Designing a nanobody against a C2 domain of extended synaptotagmin-3

A protein surface that mixes nonpolar and charged side chains poses an awkward problem. Covering the nonpolar groups releases water, but it also brings the binder up against the neighbouring charges. The site on this C2 domain of Xenopus tropicalis extended synaptotagmin-3 was such a surface, with leucine, proline and methionine set among basic and acidic residues.

Target sequence: MTGEVEVSVRYASLRRCLVVLINSCRNLIQCSSNGADPYVRIYLLPDRKWSGRKKTSVKRKTLNPQYNERFEFLVSQEEAKKRMLDVAVKNNRGFGSHERKELGKVLVDLSCDDLVKGFTKWF

Starting nanobody: EVQLVESGGGLVQPGRSLTLSCAASGSVNGIYVDGWYRQAPGKQRELVAAILRDVTSYADSVKGRFTISRDNAKNSIYLQMNSLRPEDTALYYCARKVYRGGTRTYWGQGTQVTVSS

Folding the sequences together gives this model.
Amino acid sequence: MTGEVEVSVRYASLRRCLVVLINSCRNLIQCSSNGADPYVRIYLLPDRKWSGRKKTSVKRKTLNPQYNERFEFLVSQEEAKKRMLDVAVKNNRGFGSHERKELGKVLVDLSCDDLVKGFTKWF
Amino acid sequence: EVQLVESGGGLVQPGRSLTLSCAASGSVNGIYVDGWYRQAPGKQRELVAAILRDVTSYADSVKGRFTISRDNAKNSIYLQMNSLRPEDTALYYCARKVYRGGTRTYWGQGTQVTVSS
Repeated sequence: MTGEVEVSVRYASLRRCLVVLINSCRNLIQCSSNGADPYVRIYLLPDRKWSGRKKTSVKRKTLNPQYNERFEFLVSQEEAKKRMLDVAVKNNRGFGSHERKELGKVLVDLSCDDLVKGFTKWF
Repeated sequence: EVQLVESGGGLVQPGRSLTLSCAASGSVNGIYVDGWYRQAPGKQRELVAAILRDVTSYADSVKGRFTISRDNAKNSIYLQMNSLRPEDTALYYCARKVYRGGTRTYWGQGTQVTVSS
């Protein structure tokens, strides 16, 4: 990834779900003379079905978007720790555009000892 | 680099079973997700089953009938297909998606499965 994305992850025991917050990106690569229109797409691997896909809103003409968008996955904590997040930063482009579509991709390991406490990290 | 070679396809009657095998050669450092995809004539390729470590995921249309497994010692991926139906007819592909800095997907050439009476 040529830029960075800040992701917060924790397990909400009372809600029995994995909570993922996509905070922001910074220093994304420019895709055209107009910059980029980034959004973030997430899968909870190994599930890659369209129905399990989450995505942020699109921020236009920025290389440093702010999102602060929350996503929930209905899984047990035990299951979550065996999985990983596929986090991709994409450029929202028009049909037939020659602009770069993918700005970066990271894999977030959830095999943390205390997922209830969680973590926040730039990737 | 990784190369993937599928085998085990064929013609079978509805209700029967087949086991697909995917032999992987080469090696990569990093985390990878293995999967089986299928493509019927005139349709888009769809994910059938995926495995990460020991966690599996299935398309709704095959859940309960198909089982993906992986043998790390043999560097092989399997798809056990039970209770086959005519709508399972497709070219089946093995794929390995590797996460190392970026991502790269390696595909096999495919093996044909035909279910007809």

Residues were numbered sequentially along each chain, without an antibody scheme. At the start, the binder's CDR1 and CDR2 loops covered target L45, P46 and M84, while CDR3 reached target D86, K105 and L107. Binder R53 and D60 formed salt bridges with target D109 and K49, respectively.

Every structure here, and every gain, loss or lack of change, was computed rather than measured. Each candidate added one mutation to the working design, the best so far, and was compared with it.

The first candidate, V55A, shortened a CDR2 valine that rested against target P46, K82 and R83. Predicted affinity was about the same, and valine stayed. The nanobody was modelled in a different pose, with A55 against target K105 and L107, so the comparison said little about the original valine site.

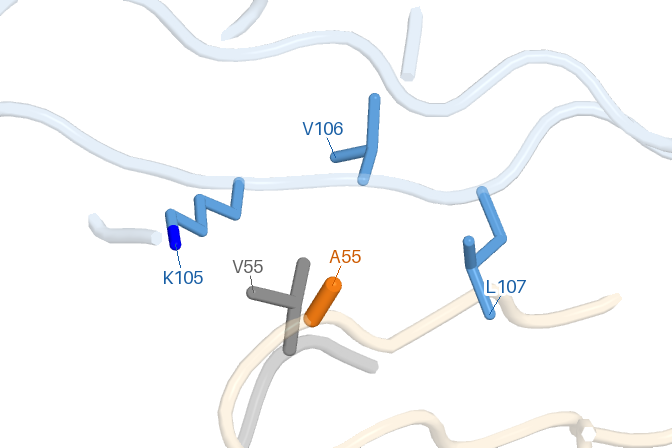
V55A near target K105, V106 and L107, with the old binder laid onto the new pose, the old side chain gray, the new one orange and target residues blue. The close-ups each come from a single predicted structure, whose polar contacts are dashed; some don't hold up in repeat predictions, and the text doesn't count them.

Y99P replaced a CDR3 tyrosine that touched target L45, D86 and L107 and hydrogen-bonded to D86. Predicted affinity was higher, and this became the working design. P99 touched only target L107. Elsewhere, binder R53 gained contact with target K82, including a hydrogen bond to its backbone, binder I31 shifted from target L107 to D109, and binder K97 stopped pressing against target R48. Proline restricts the backbone, and it may have favored a loop shape that seated the rest of the interface better.

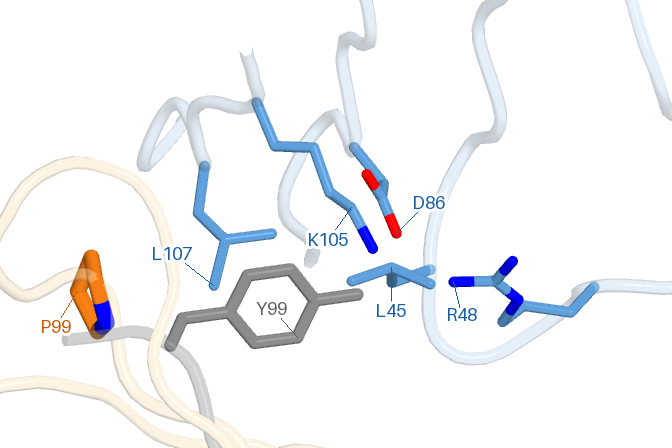
Y99P with target L45, R48, D86, K105 and L107.

In CDR2, S57K put lysine in place of a serine lying against target P46. Predicted affinity was far lower, and the candidate could not be placed reliably on the target. Repulsion from nearby target R48 and K49 was a plausible cause.

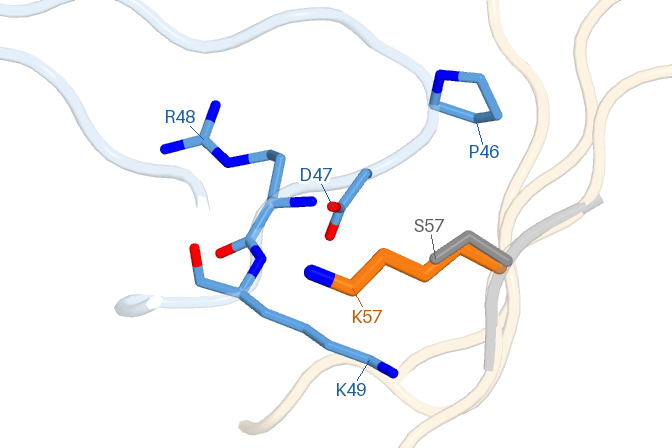
S57K laid onto the earlier pose, beside target P46, D47, R48 and K49.

S57M exchanged the same serine, on target P46, for methionine. This left predicted affinity essentially unchanged, so serine was retained. M57 reached target D47 and K49 as well as P46, to no evident benefit. That a long neutral chain was tolerated suggested that lysine's difficulty had been its charge.

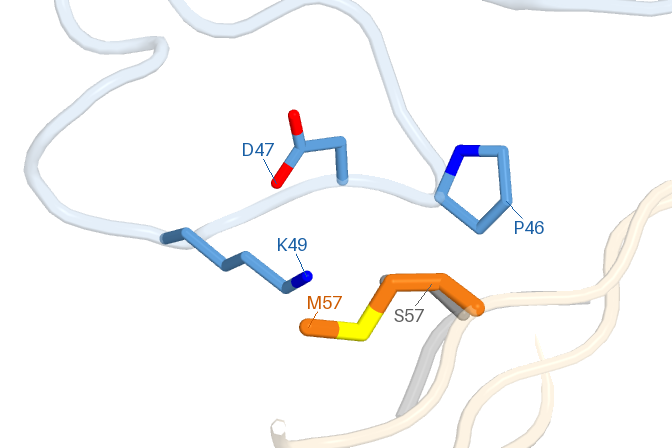
S57M with target P46, D47 and K49.

K97L removed the charge from a CDR3 position that touched target L107 and lay close to target R48 and K105. The candidate had higher predicted affinity and was carried forward. Leucine kept the L107 contact. Relief of repulsion probably outweighed the losses elsewhere: binder I31 and V33 drew away from target D109 and L45, and binder D60 lost its salt bridge to target K49.

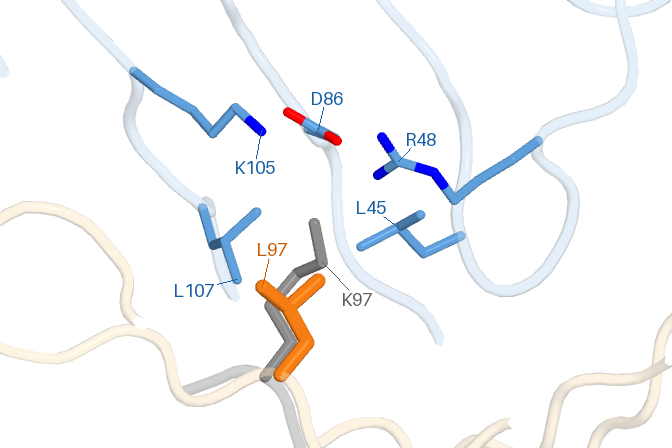
K97L among target L45, R48, D86, K105 and L107.

V55P introduced proline where the CDR2 valine met target P46, K82 and R83. Predicted affinity was much lower, and no dependable pose emerged. Proline lacks an amide hydrogen and permits few backbone angles, which may have been incompatible with the shape of this loop.

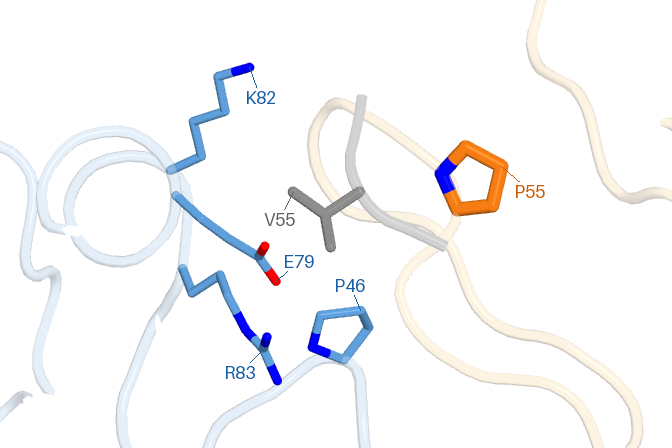
V55P laid onto the earlier pose, near target P46, E79, K82 and R83.

L97R substituted arginine for the leucine beside target L107. The result was lower predicted affinity. R97 kept that contact and formed a salt bridge with target D86, and binder D60 paired with target K49 again. However, a positive charge was back beside target R48 and K105, and it apparently cost more than the salt bridges returned.

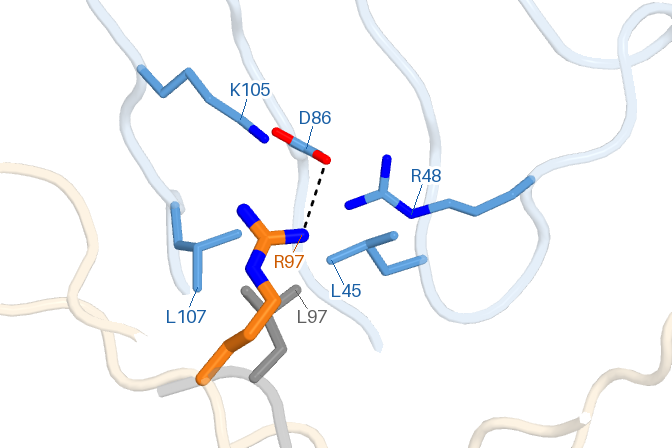
L97R with target R48, D86, K105 and L107.

V55M lengthened the side chain that sat on target P46, K82 and R83. Predicted affinity came out far lower. Methionine kept those neighbours and added target E79, while binder I31 regained target D109. But the salt bridges from binder R53 to target D109 and from binder D54 to target K82 were lost, and binder K63 approached the like charge of target K49. The longer chain probably displaced CDR2 from its polar partners.

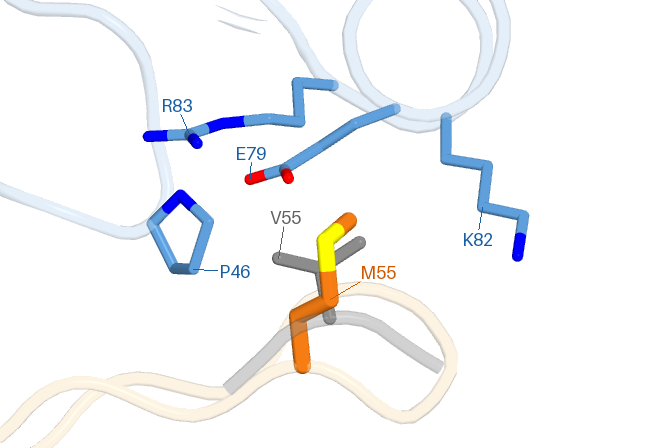
V55M with target P46, E79, K82 and R83.

In CDR1, V33N changed a valine that only grazed target L45, P46 and M84. Predicted affinity was much lower. Asparagine made closer contact with target L45 and P46, but their nonpolar side chains could not hydrogen-bond to its amide. The likely penalty was stripping water from a polar group without supplying a new partner.

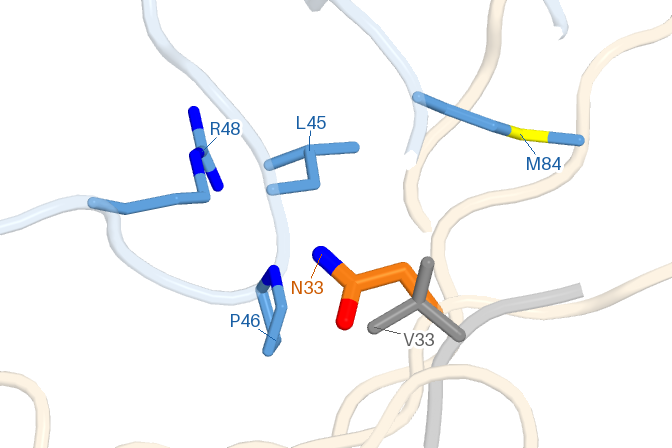
V33N beside target L45, P46, R48 and M84.

T103V swapped a hydroxyl for a methyl group at a CDR3 position touching target K105 and L107. Predicted affinity was higher, and the mutation joined Y99P and K97L in the working design. Valine kept both contacts and added target V106, although binder K63 moved near target K49. A nonpolar group of the same shape probably suited this strand, where even lysine offered a hydrocarbon stem to lie against.

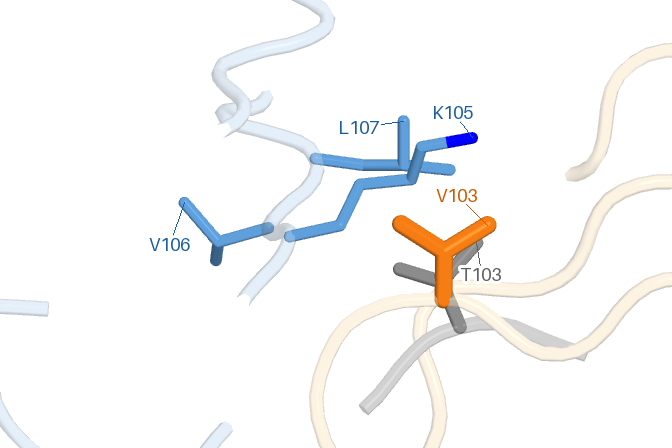
T103V against target K105, V106 and L107.

V55A was then tried in this background, where the valine touched target P46, E79, K82 and R83. This time predicted affinity was lower. Alanine reached only target P46, so lost packing was the likely cause. The earlier neutral result had involved a change of pose, a reminder that a mutation's effect can depend on the design that receives it.

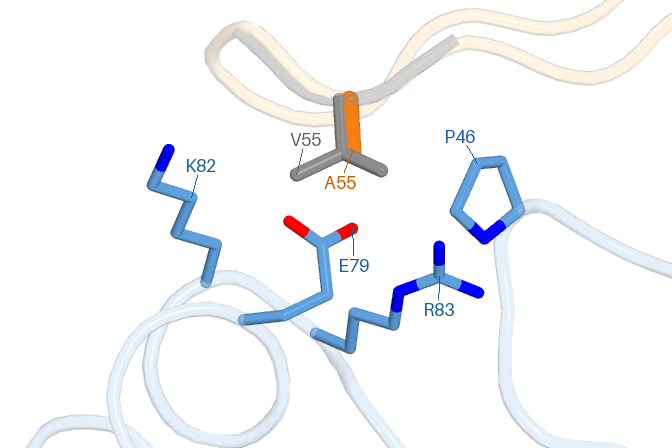
V55A with target P46, E79, K82 and R83.

R53E reversed the charge of a CDR2 arginine that lay against target K82, hydrogen-bonded to its backbone and to target S111, and formed a salt bridge with target D109. Predicted affinity was far lower, and the modelling settled on no trustworthy complex. Glutamate would presumably have faced repulsion from D109 where arginine had been attracted.

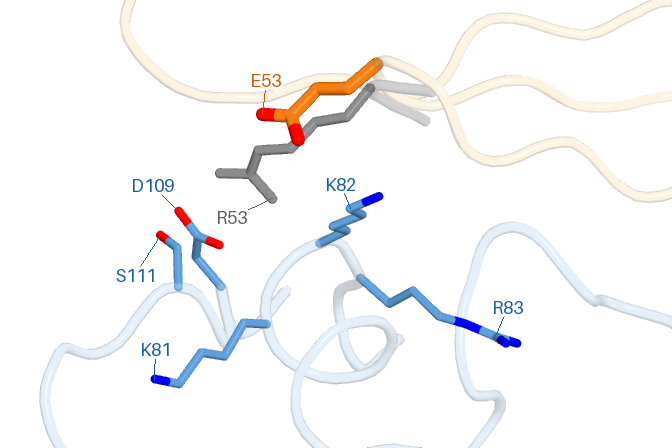
R53E laid onto the earlier pose, near target K82, D109 and S111.

R53S gave the same position, with its links to target K82, D109 and S111, a small neutral side chain. Here too, predicted affinity was much lower. Of those links, only the hydrogen bond to the K82 backbone survived. Binder P99 gained target M84, and binder G102 made a backbone hydrogen bond with target L107, while binder Y37 lost its hydrogen bond to target R48 and binder V103 left target V106. Together, the two substitutions suggested that arginine's reach and positive charge were valuable in themselves.

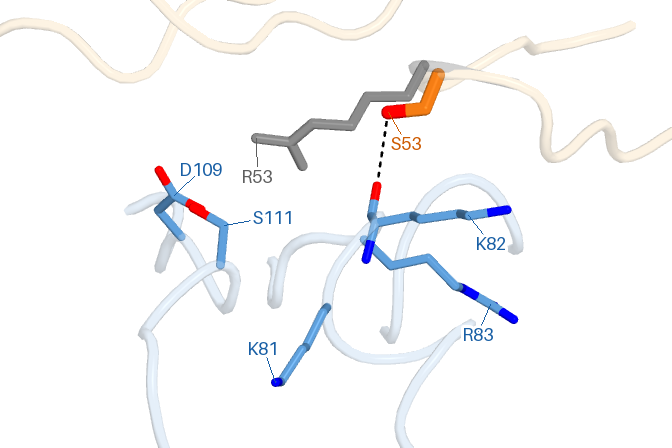
R53S with target K81, K82, R83, D109 and S111.

L97F placed an aromatic ring where leucine by now made only light contact with target R48 and L107. The candidate's predicted affinity was far lower. Phenylalanine merely brushed R48. The contacts did not explain so large an effect, though the rigid ring may have fitted poorly.

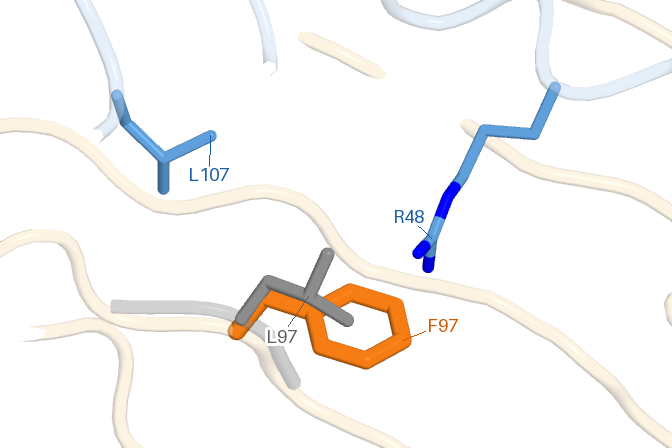
L97F near target R48 and L107.

V55Y brought tyrosine into the valine's place among target P46, E79, K82 and R83. A much lower predicted affinity followed. Tyrosine hydrogen-bonded to target E79 and R83 but no longer touched K82. Binder R53 lost its packing against target K82 and its hydrogen bond to target S111, and binder Y37 lost its bond to target R48. As with methionine, extra bulk seemed to win local contacts at the expense of neighbouring ones.

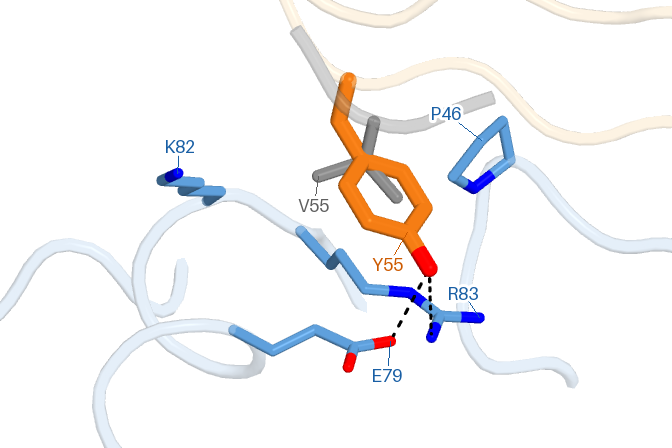
V55Y with target P46, E79, K82 and R83.

V103M replaced the branched side chain on target K105, V106 and L107 with a longer, flexible one. Predicted affinity was lower. Methionine held K105 and L107 but missed V106, and the hydrogen bond from binder Y37 to target R48 disappeared. Valine's compact shape therefore appeared to matter along with its nonpolar character.

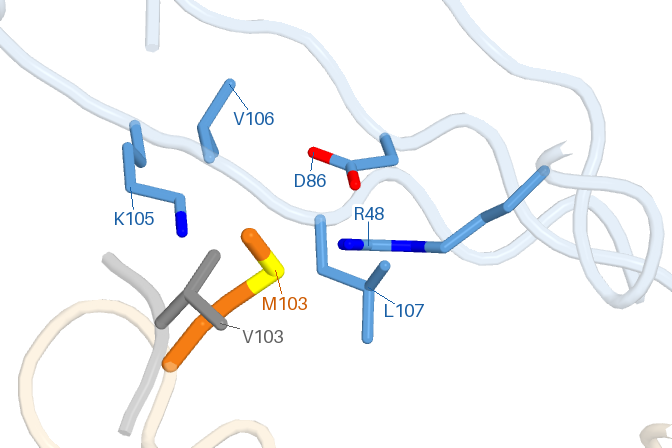
V103M with target R48, D86, K105, V106 and L107.

With V55K, lysine took the place of the valine contacting target P46, E79, K82 and R83. Predicted affinity was far lower, with no reliable pose to inspect. Lysine probably combined excess length with repulsion from target K82 and R83, despite the nearby acid.

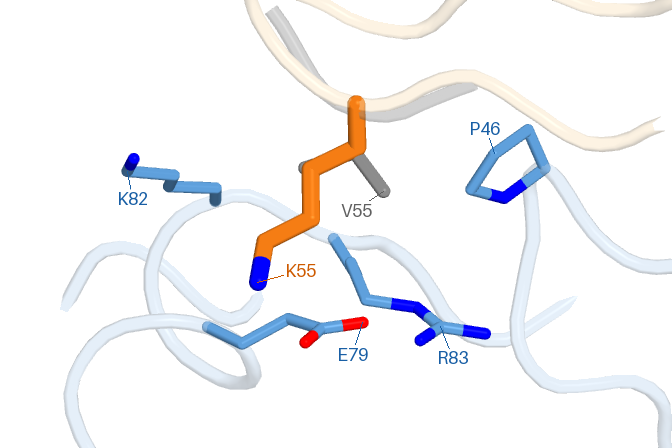
V55K laid onto the earlier pose, beside target P46, E79, K82 and R83.

T56D introduced a negative charge at a CDR2 threonine that scarcely reached target P46. Predicted affinity was lower. Aspartate remained just as peripheral, while binder V55 lost contact with target R83 and binder Y58 lost a backbone hydrogen bond to target K49. The acid found no basic partner and may instead have disturbed the adjoining backbone.

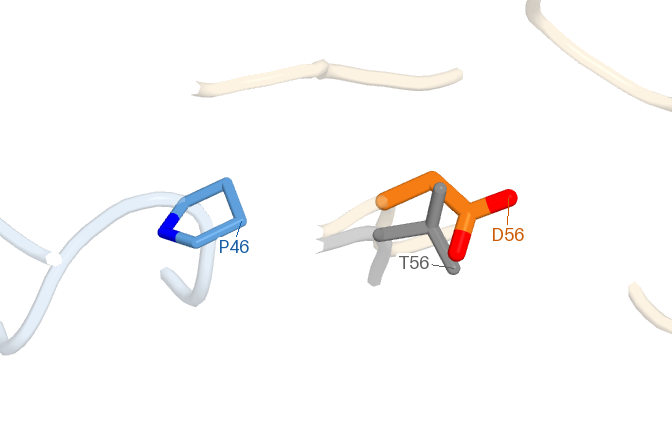
T56D beside target P46.

The best design overall was Y99P+K97L+T103V, with all its mutations in CDR3. Its predicted affinity was far higher than that of the starting nanobody, and its interface was modelled with confidence.

Final sequence: EVQLVESGGGLVQPGRSLTLSCAASGSVNGIYVDGWYRQAPGKQRELVAAILRDVTSYADSVKGRFTISRDNAKNSIYLQMNSLRPEDTALYYCARLVPRGGVRTYWGQGTQVTVSS

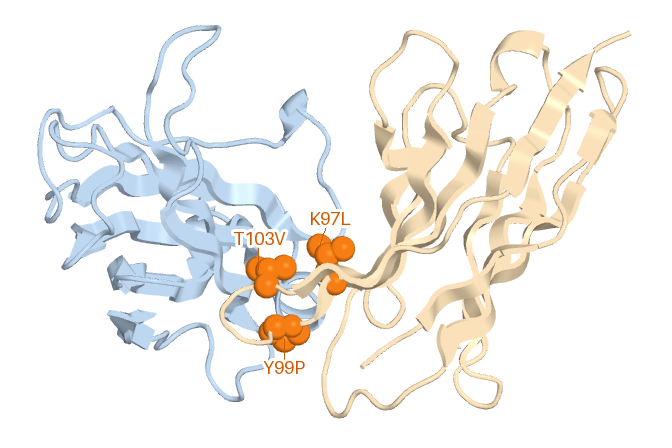
The whole final complex, with the target pale blue, the binder pale orange and the side chains of Y99P+K97L+T103V as orange spheres.

On this target, the predictions favored an interface carried largely by the binder's CDR2. Position 53 called for arginine, linking target D109, S111 and the K82 backbone. Position 55 called for a compact, branched nonpolar side chain against target P46, E79, K82 and R83: larger residues and proline fared much worse than valine, and alanine was at best neutral. Binder L52 covered target L45, P46, R83 and M84, binder D54 paired with target K82, and the binder's framework Y37 and L47 met target R48, although none of these positions was varied.

In the binder's CDR3, the predictions favored modest nonpolar residues around target L107: leucine at 97, proline at 99 and valine at 103. They disfavored positive charge at binder positions 55, 57 and 97, all near target lysines and arginines, as well as phenylalanine at 97, methionine at 103, asparagine at 33 and aspartate at 56. New salt bridges or hydrogen bonds brought no net predicted gain when they came with like charges nearby or with the loss of existing CDR2 interactions.